The target is a terminase from Gammaproteobacteria.

Target sequence: MNLIEQLGGYDKALKAKEWLVKNRPVHDWMNPILDEALLKYRRQHNIFEEKDNIVFVDDFMHGELMAVAWVRNSEVWMDDGAKRCTNLTMIRHATPEEIQANKRLEVL

Starting minibinder sequence: QPVDRERFRPARKEPYSRETQRELTRLMLENGLRLGEDFAWEDGILYFSSPAATRRAIAAFLRKYAQ

Computed backbone of the complex, before any changes:
């Protein structure tokens, strides 16, 4: 059982982290670890949040690395709000390797 | 004594003040973590013996604070 599930699911884990940051700053060693666990969970469950790095799934679409600007009404806005995605199956989280390369990479 | 780097990994890059080290040590011990077994200090840097030990510590603290 991963850490996010041990904490009662994504929403509870996120709220627990937010509470921790505000109320227990002595535990700031947890912040990058919780961020990593929350991000890993988002990648596995196609949950998109502000600042997440994403790419288009379909190779026909451009391979530029994008960032979520905000999420509203179950739609994702990206590139500082210049683009909107209403069909979330068209996007996915970029892998760490894709973030480093600053572009979509082919699966080998 | 130096931290056994084969057993321990840093939790973050920056050192803590001695005061914070004392506070964190107290909190770790109160939650059942053992100095030198589950966590350790070297040059003000916090180490954990494994990723699993680190996750157990986080879960323990957050469950406690949620009560």
């Amino acid at each position: 059982m991963n850490l996010i599930e041990q904490l009662g699911g994504y929403d509870k884990a996120l709220k627990a982290k937010e509470w921790l940051v505000k109320n227990r700053p002595v535990h700031d060693w947890m912040n990058p670890i919780l961020d990593e666990a929350l991000l890993k969970y988002r990648r596995q469950h196609n949950i998109f949040e502000e600042k997440d790095n994403i790419v288009f799934v379909d190779d026909f679409m451009h391979g530029e690395l994008m960032a979520v600007a905000w999420v509203r009404n179950s739609e994702v806005w990206m590139d500082d709000g210049a683009k909107r995605c209403t069909n979330l199956t068209m996007i996915r989280h970029a892998t760490p390797e894709e973030i480093q390369a600053n572009k979509r990479l082919e699966v080998l | 004594q130096p931290v056994d780097r084969e057993r321990f990994r840093p939790a973050r890059k920056e050192p803590y003040s001695r005061e914070t080290q004392r506070e964190l040590t107290r909190l770790m011990l109160e939650n059942g973590l053992r100095l030198g077994e589950d966590f350790a200090w070297e040059d003000g840097i916090l180490y954990f013996s494994s990723p699993a030990a680190t996750r157990r510590a986080i879960a323990a603290f957050l469950r406690k604070y949620a009560q």

All structures and changes in binding described here were predicted by a computational model, and none was measured.

## Round 1: p.Ile58Val

The edit p.Ile58Val, in the binder's second helix, ranked level with the starting design, which remained the current lead. Ile58 had rested against target Leu3, Trp29, Met30 and Ile33. Valine, a carbon shorter, lost Leu3 but kept the rest, which apparently sufficed.

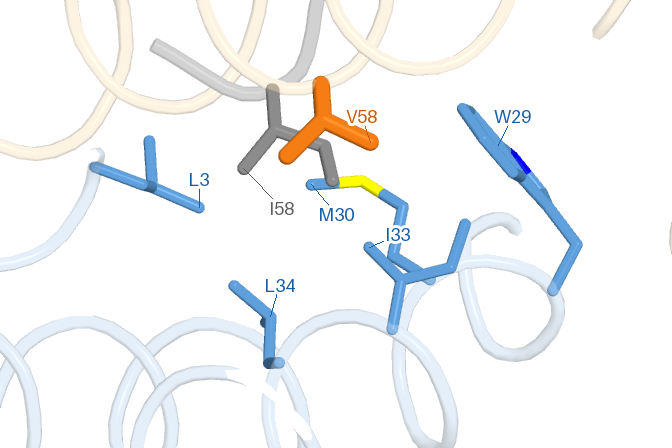
Close-up of p.Ile58Val, with the old side chain gray, the new one orange and target Leu3, Trp29, Met30, Ile33 and Leu34 blue. These views use one predicted model apiece and draw its polar contacts as dashes; a bond that most other predictions lack is treated as absent in the text.

## Round 2: p.Ile58Tyr

At the same position, p.Ile58Tyr ranked far lower than the current lead and was dropped. The model could not place this variant with confidence, so its contacts were unknown. The hydrophobic patch that accepted isoleucine and valine probably lacked room for a large ring with a polar tip.

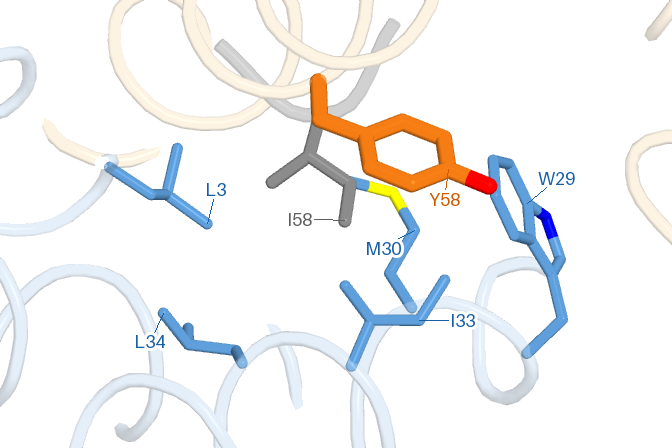
The edit p.Ile58Tyr beside target Leu3, Trp29, Met30, Ile33 and Leu34.

## Round 3: p.Phe61Met

A turn further along the second helix, p.Phe61Met made no appreciable difference to the ranking and was not kept. Methionine retained phenylalanine's contacts with target His27 and Met30 but lost Trp29. A flexible hydrophobic chain seemed able to stand in for the ring.

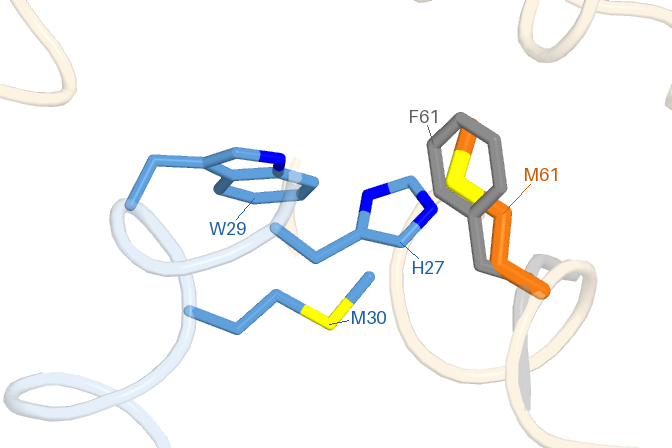
The edit p.Phe61Met with target His27, Trp29 and Met30.

## Round 4: p.Leu24Ile

In the binder's first helix, p.Leu24Ile was predicted to stabilize the complex greatly, and the variant became the current lead. Leucine had touched target Val26 and Trp29, whereas isoleucine touched His27 and Trp29. Binder Leu27 now reached target His27 and Met30, and binder Thr54 reached Trp29. Meanwhile, binder Ala11 and Phe61 drew away from target Trp29, and Phe61 also from His27.

Isoleucine is the same size as leucine but branches nearer the backbone. The gain may therefore have come from a change of shape that reseated the binder around this stretch of the target.

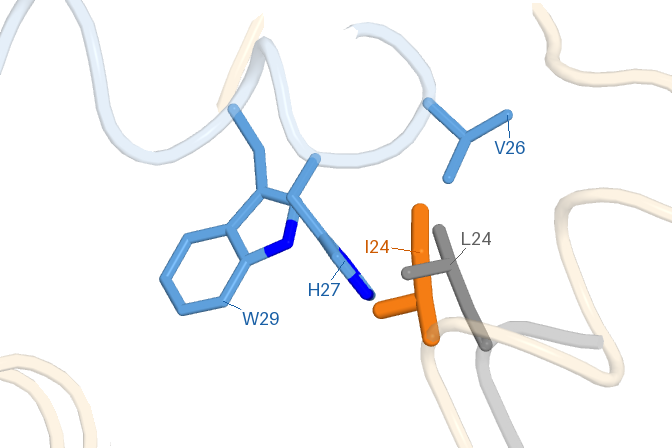
The edit p.Leu24Ile with target Val26, His27 and Trp29.

## Round 5: p.Arg12Tyr

The loop edit p.Arg12Tyr ranked lower than the current lead and was set aside. Arginine had formed a salt bridge with target Asp28, while tyrosine lay against Asp28, Trp29 and Pro32. Binder Leu62 also lost target Met30. A neutral ring was probably a poorer partner for the acidic side chain, despite its broader contact.

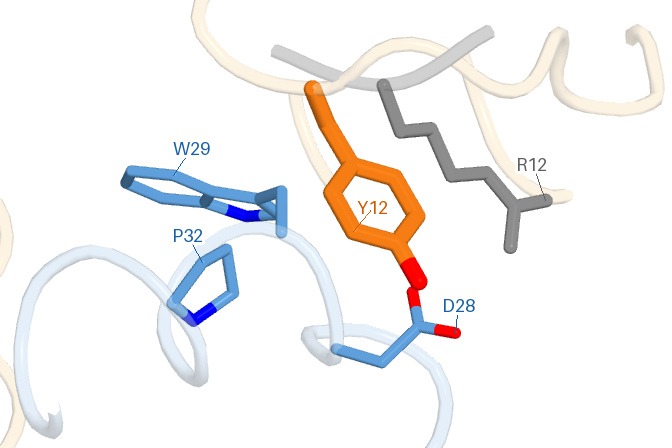
The edit p.Arg12Tyr near target Asp28, Trp29 and Pro32.

## Round 6: p.Phe61Tyr

With p.Phe61Tyr in the second helix, the design ranked higher and became the current lead, now carrying Ile24 and Tyr61. In the previous lead, Phe61 had contacted target Trp19 and Met30. Tyrosine contacted His27 and Met30 and formed a hydrogen bond with target Arg24, so a ring with a polar tip plausibly suited this partly polar site.

Shifts elsewhere may have mattered too. Binder Leu27, Leu62 and Ala66 gained target Trp29, Leu7 and Ala16, respectively. Binder Ile24 lost target His27, and binder Leu27 and Leu62 lost Met30.

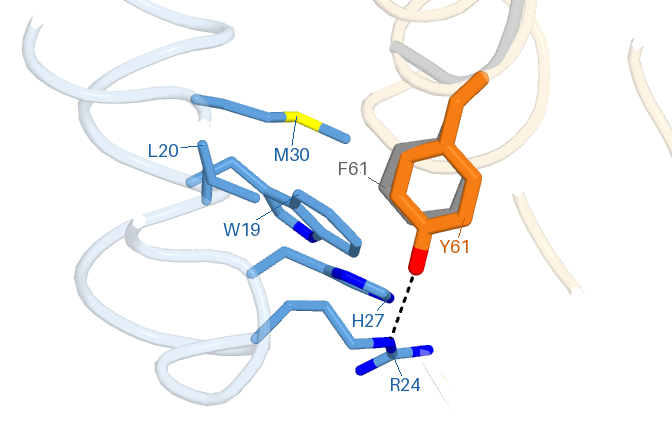
The edit p.Phe61Tyr among target Trp19, Leu20, Arg24, His27 and Met30.

## Round 7: p.Arg55Leu

The second-helix edit p.Arg55Leu was predicted to destabilize the complex severely and was discarded. Both side chains touched target Leu3, so the local contact did not explain the drop. Binder Leu27 lost target Trp29 and binder Leu62 lost target Trp19, which suggested a wider disturbance of the fit.

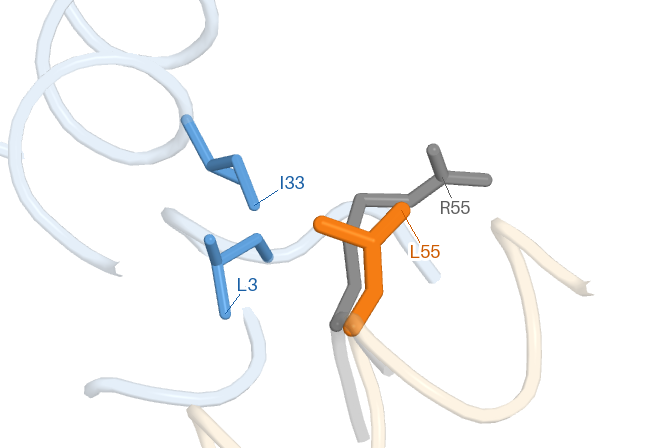
The edit p.Arg55Leu beside target Leu3 and Ile33.

## Round 8: p.Arg12Lys

Back in the binder's loop, p.Arg12Lys ranked about even with the current lead, which kept its arginine. Lysine preserved the salt bridge to target Asp28. Alongside the tyrosine result, this suggested that either long, positively charged side chain suited the position.

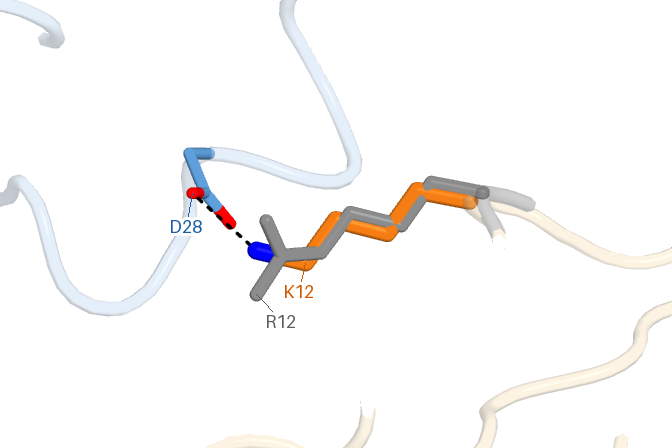
The edit p.Arg12Lys with target Asp28.

## Round 9: p.Met28Ala

The ranking held steady after p.Met28Ala in the first helix, and the edit was not carried forward. Methionine had leaned on target Trp29, whereas alanine made no consistent contact. Binder Tyr16 lost its hydrogen bond to the Trp29 backbone, and binder Thr20 and Tyr61 lost target Val26 and His27, respectively. New contacts from binder Ile24 to target His27 and binder Leu27 to target Met30 may have compensated.

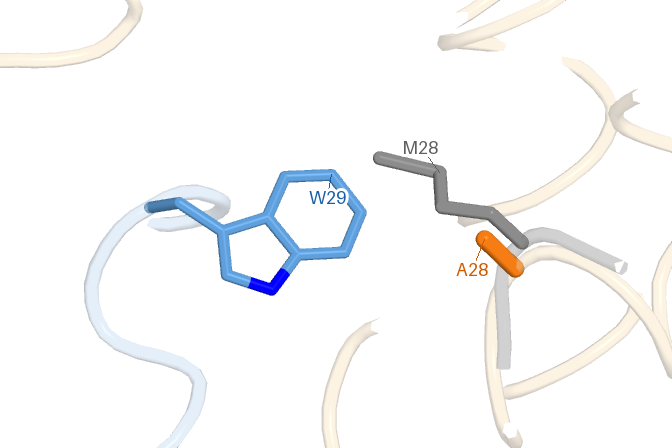
The edit p.Met28Ala with target Trp29.

## Round 10: p.Ala11Glu

The loop edit p.Ala11Glu was predicted neither to stabilize nor to destabilize the complex, so the current lead stood. Alanine had only grazed target Trp29 and Pro32. Glutamate settled against Trp29, but binder Arg12 lost its salt bridge with target Asp28. Either gain and loss offset each other, or the bridge itself was dispensable.

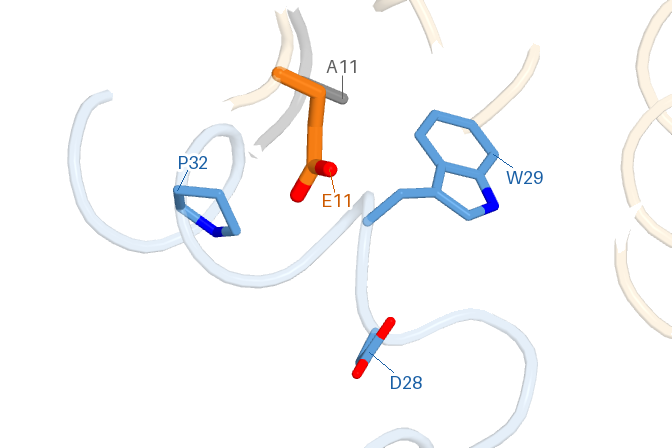
The edit p.Ala11Glu near target Asp28, Trp29 and Pro32.

## Round 11: p.Glu23Gln

In the first helix, p.Glu23Gln left the ranking essentially unchanged and was not adopted. Glutamate and glutamine both merely brushed target Val26 and His27. The negative charge appeared to matter little at this edge of the interface.

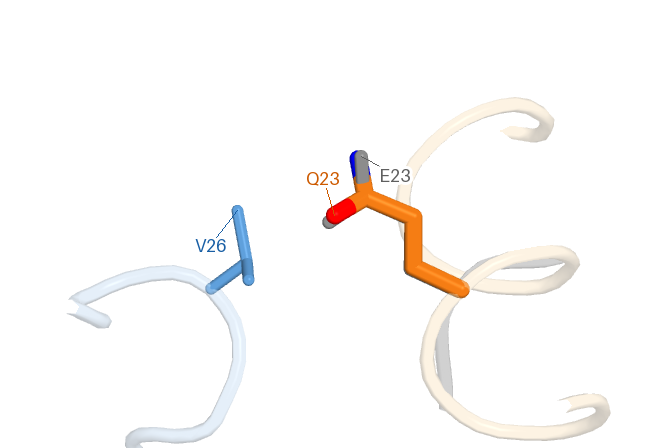
The edit p.Glu23Gln beside target Val26.

## Round 12: p.Arg12Phe

The design carrying the loop edit p.Arg12Phe ranked lower, and arginine stayed. Like tyrosine, phenylalanine traded the salt bridge for contact with target Asp28, Trp29 and Pro32. Binder Leu27 also moved from target Trp29 to Met30. Both rings had now fallen short where lysine had not, consistent with a preference for a flexible, positive side chain.

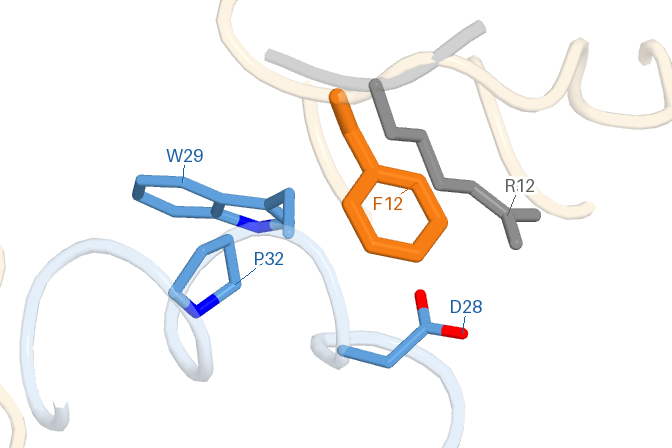
The edit p.Arg12Phe with target Asp28, Trp29 and Pro32.

## Round 13: p.Thr54Ala

The edit p.Thr54Ala, in the second helix, ranked on a par with the current lead and was not retained. Threonine had sat against target Trp29, while alanine only skimmed Trp29 and Ile33. Binder Leu27 lost Trp29 as well. These contacts seemed expendable, perhaps because other binder residues still surrounded the tryptophan.

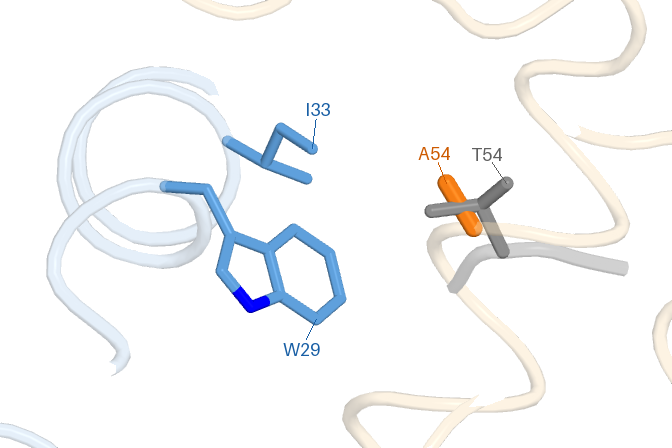
The edit p.Thr54Ala near target Trp29 and Ile33.

## Round 14: p.Tyr65Asn

At the end of the second helix, p.Tyr65Asn had no clear effect on predicted stability and was not kept. Asparagine maintained tyrosine's contact with target Trp19. Binder Leu27 lost target Trp29, and binder Tyr61 lost its hydrogen bond to target Arg24. That loss cautioned against crediting the hydrogen bond alone for the gain in round 6.

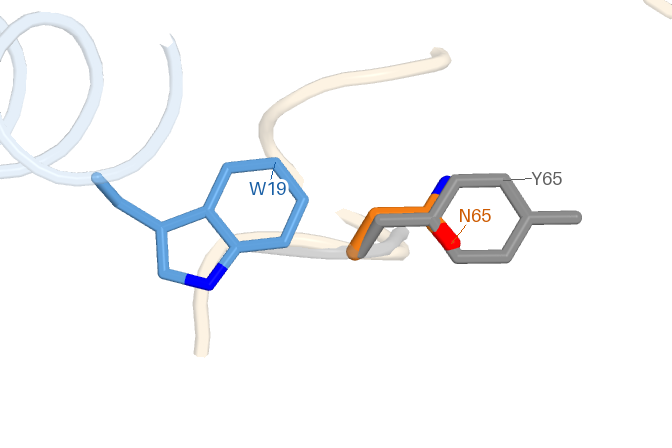
The edit p.Tyr65Asn with target Trp19.

## Round 15: p.Leu27Phe

The model predicted that p.Leu27Phe, in the first helix, would destabilize the complex, so leucine stayed. Phenylalanine kept leucine's contacts with target His27 and Trp29 and added Met30. The contacts alone did not account for the decline, though the larger, rigid ring may have fitted less comfortably.

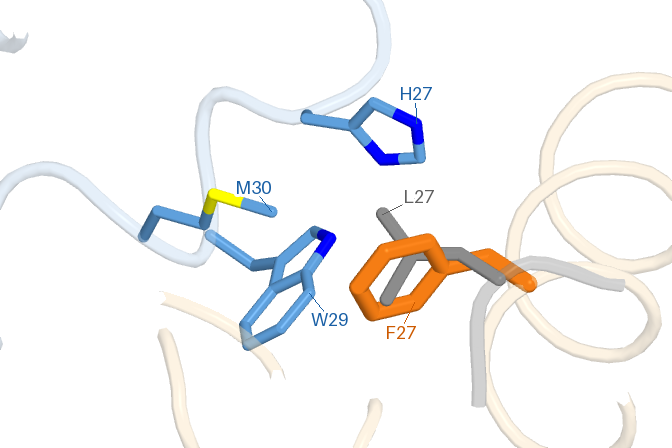
The edit p.Leu27Phe beside target His27, Trp29 and Met30.

## Round 16: p.Arg63Lys

After p.Arg63Lys in the second helix, the design ranked much as before, and the current lead was unchanged. Both side chains made only glancing contact with target Gln6 and Leu7. A peripheral swap that preserved the charge probably had little to disturb.

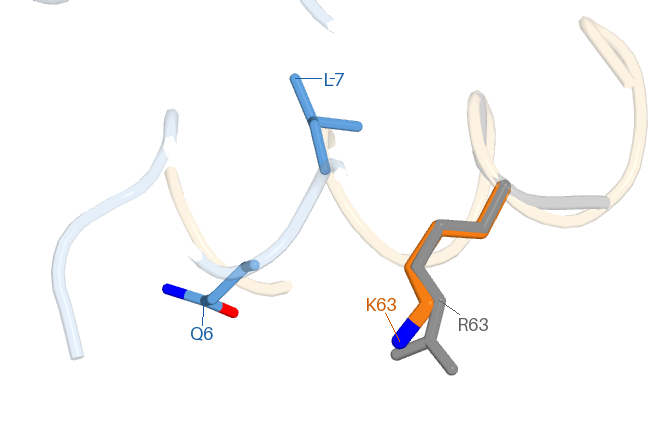
The edit p.Arg63Lys near target Gln6 and Leu7.

## Round 17: p.Glu23Trp

The first-helix edit p.Glu23Trp ranked lower and was dropped. Glutamate's faint contact with target Val26 and His27 disappeared, and tryptophan found no lasting partner on the target. Since glutamine had been tolerated, bulk or hydrophobicity was a likelier cause than the loss of charge.

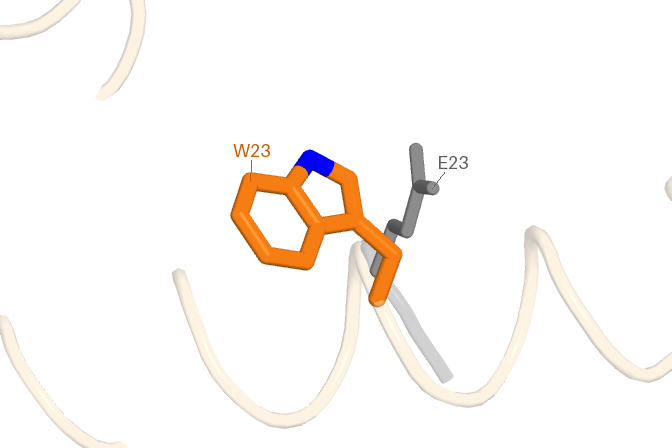
The edit p.Glu23Trp, with the old binder laid onto the new pose and no target residue near enough to draw.

## Round 18: p.Tyr61Ile

In the second helix, p.Tyr61Ile ranked far lower than the current lead and was discarded. Isoleucine kept target Met30 but lost His27 and the hydrogen bond to Arg24. Binder Ile24 and Leu27 both lost target Trp29, and binder Leu62 shifted from target Leu7 to Met30.

Binder Ala11 gained target Trp29 and binder Tyr16 gained a hydrogen bond to the target's Val26 backbone, but these did not make up the difference. A short, branched side chain probably could not span this site as tyrosine, phenylalanine or methionine could.

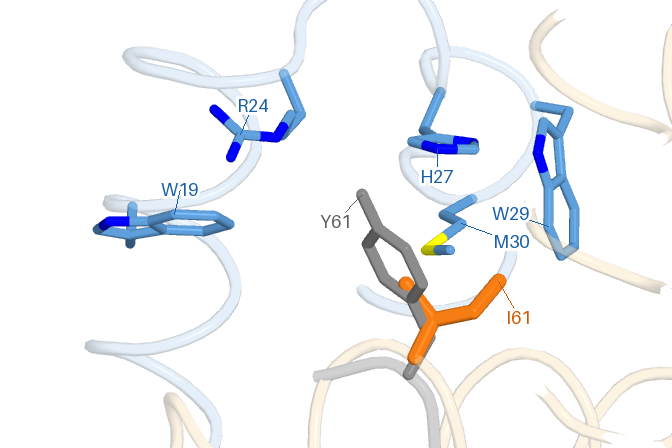
The edit p.Tyr61Ile among target Trp19, Arg24, His27, Trp29 and Met30.

## Final design

The best design combined p.Leu24Ile and p.Phe61Tyr. It ranked far higher than the starting design, and its interface was predicted with confidence.

Final sequence: QPVDRERFRPARKEPYSRETQREITRLMLENGLRLGEDFAWEDGILYFSSPAATRRAIAAYLRKYAQ

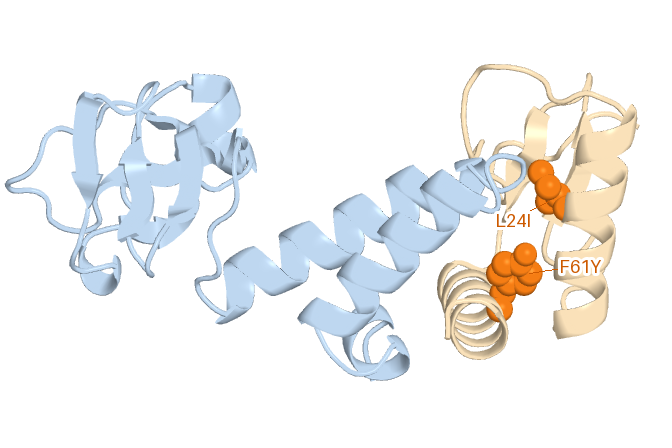
The whole final complex, with the target pale blue, the binder pale orange and the side chains that differ from the start as orange spheres.

## What the predictions favored

The predictions favored a closely fitted hydrophobic surface around target Trp29 and Met30. In the binder's first helix, that meant isoleucine over leucine at position 24 and leucine over phenylalanine at 27. In the second helix, it meant isoleucine or valine at 58 and tyrosine at 61, within reach of target Arg24 and His27. Arginine was strongly preferred to leucine at binder position 55, for unclear reasons. Opposite target Asp28, arginine or lysine did best at binder position 12.

Other parts of the modelled interface were never edited, so their preferences remained untested. Binder Tyr16 formed hydrogen bonds with target Asp28 and the Trp29 backbone. Binder Leu46 and Phe48 met target Trp29 and Ile33, respectively, and binder Leu62 covered target Leu7, Ala16, Trp19, Leu20 and Leu34.

Binder positions 11, 28, 54, 63 and 65 each tolerated the substitution tried, and 23 accepted glutamine, all without benefit. The predictions favored avoiding aromatic rings at binder positions 12, 23 and 27 and, above all, leucine at 55, tyrosine at 58 and isoleucine at 61.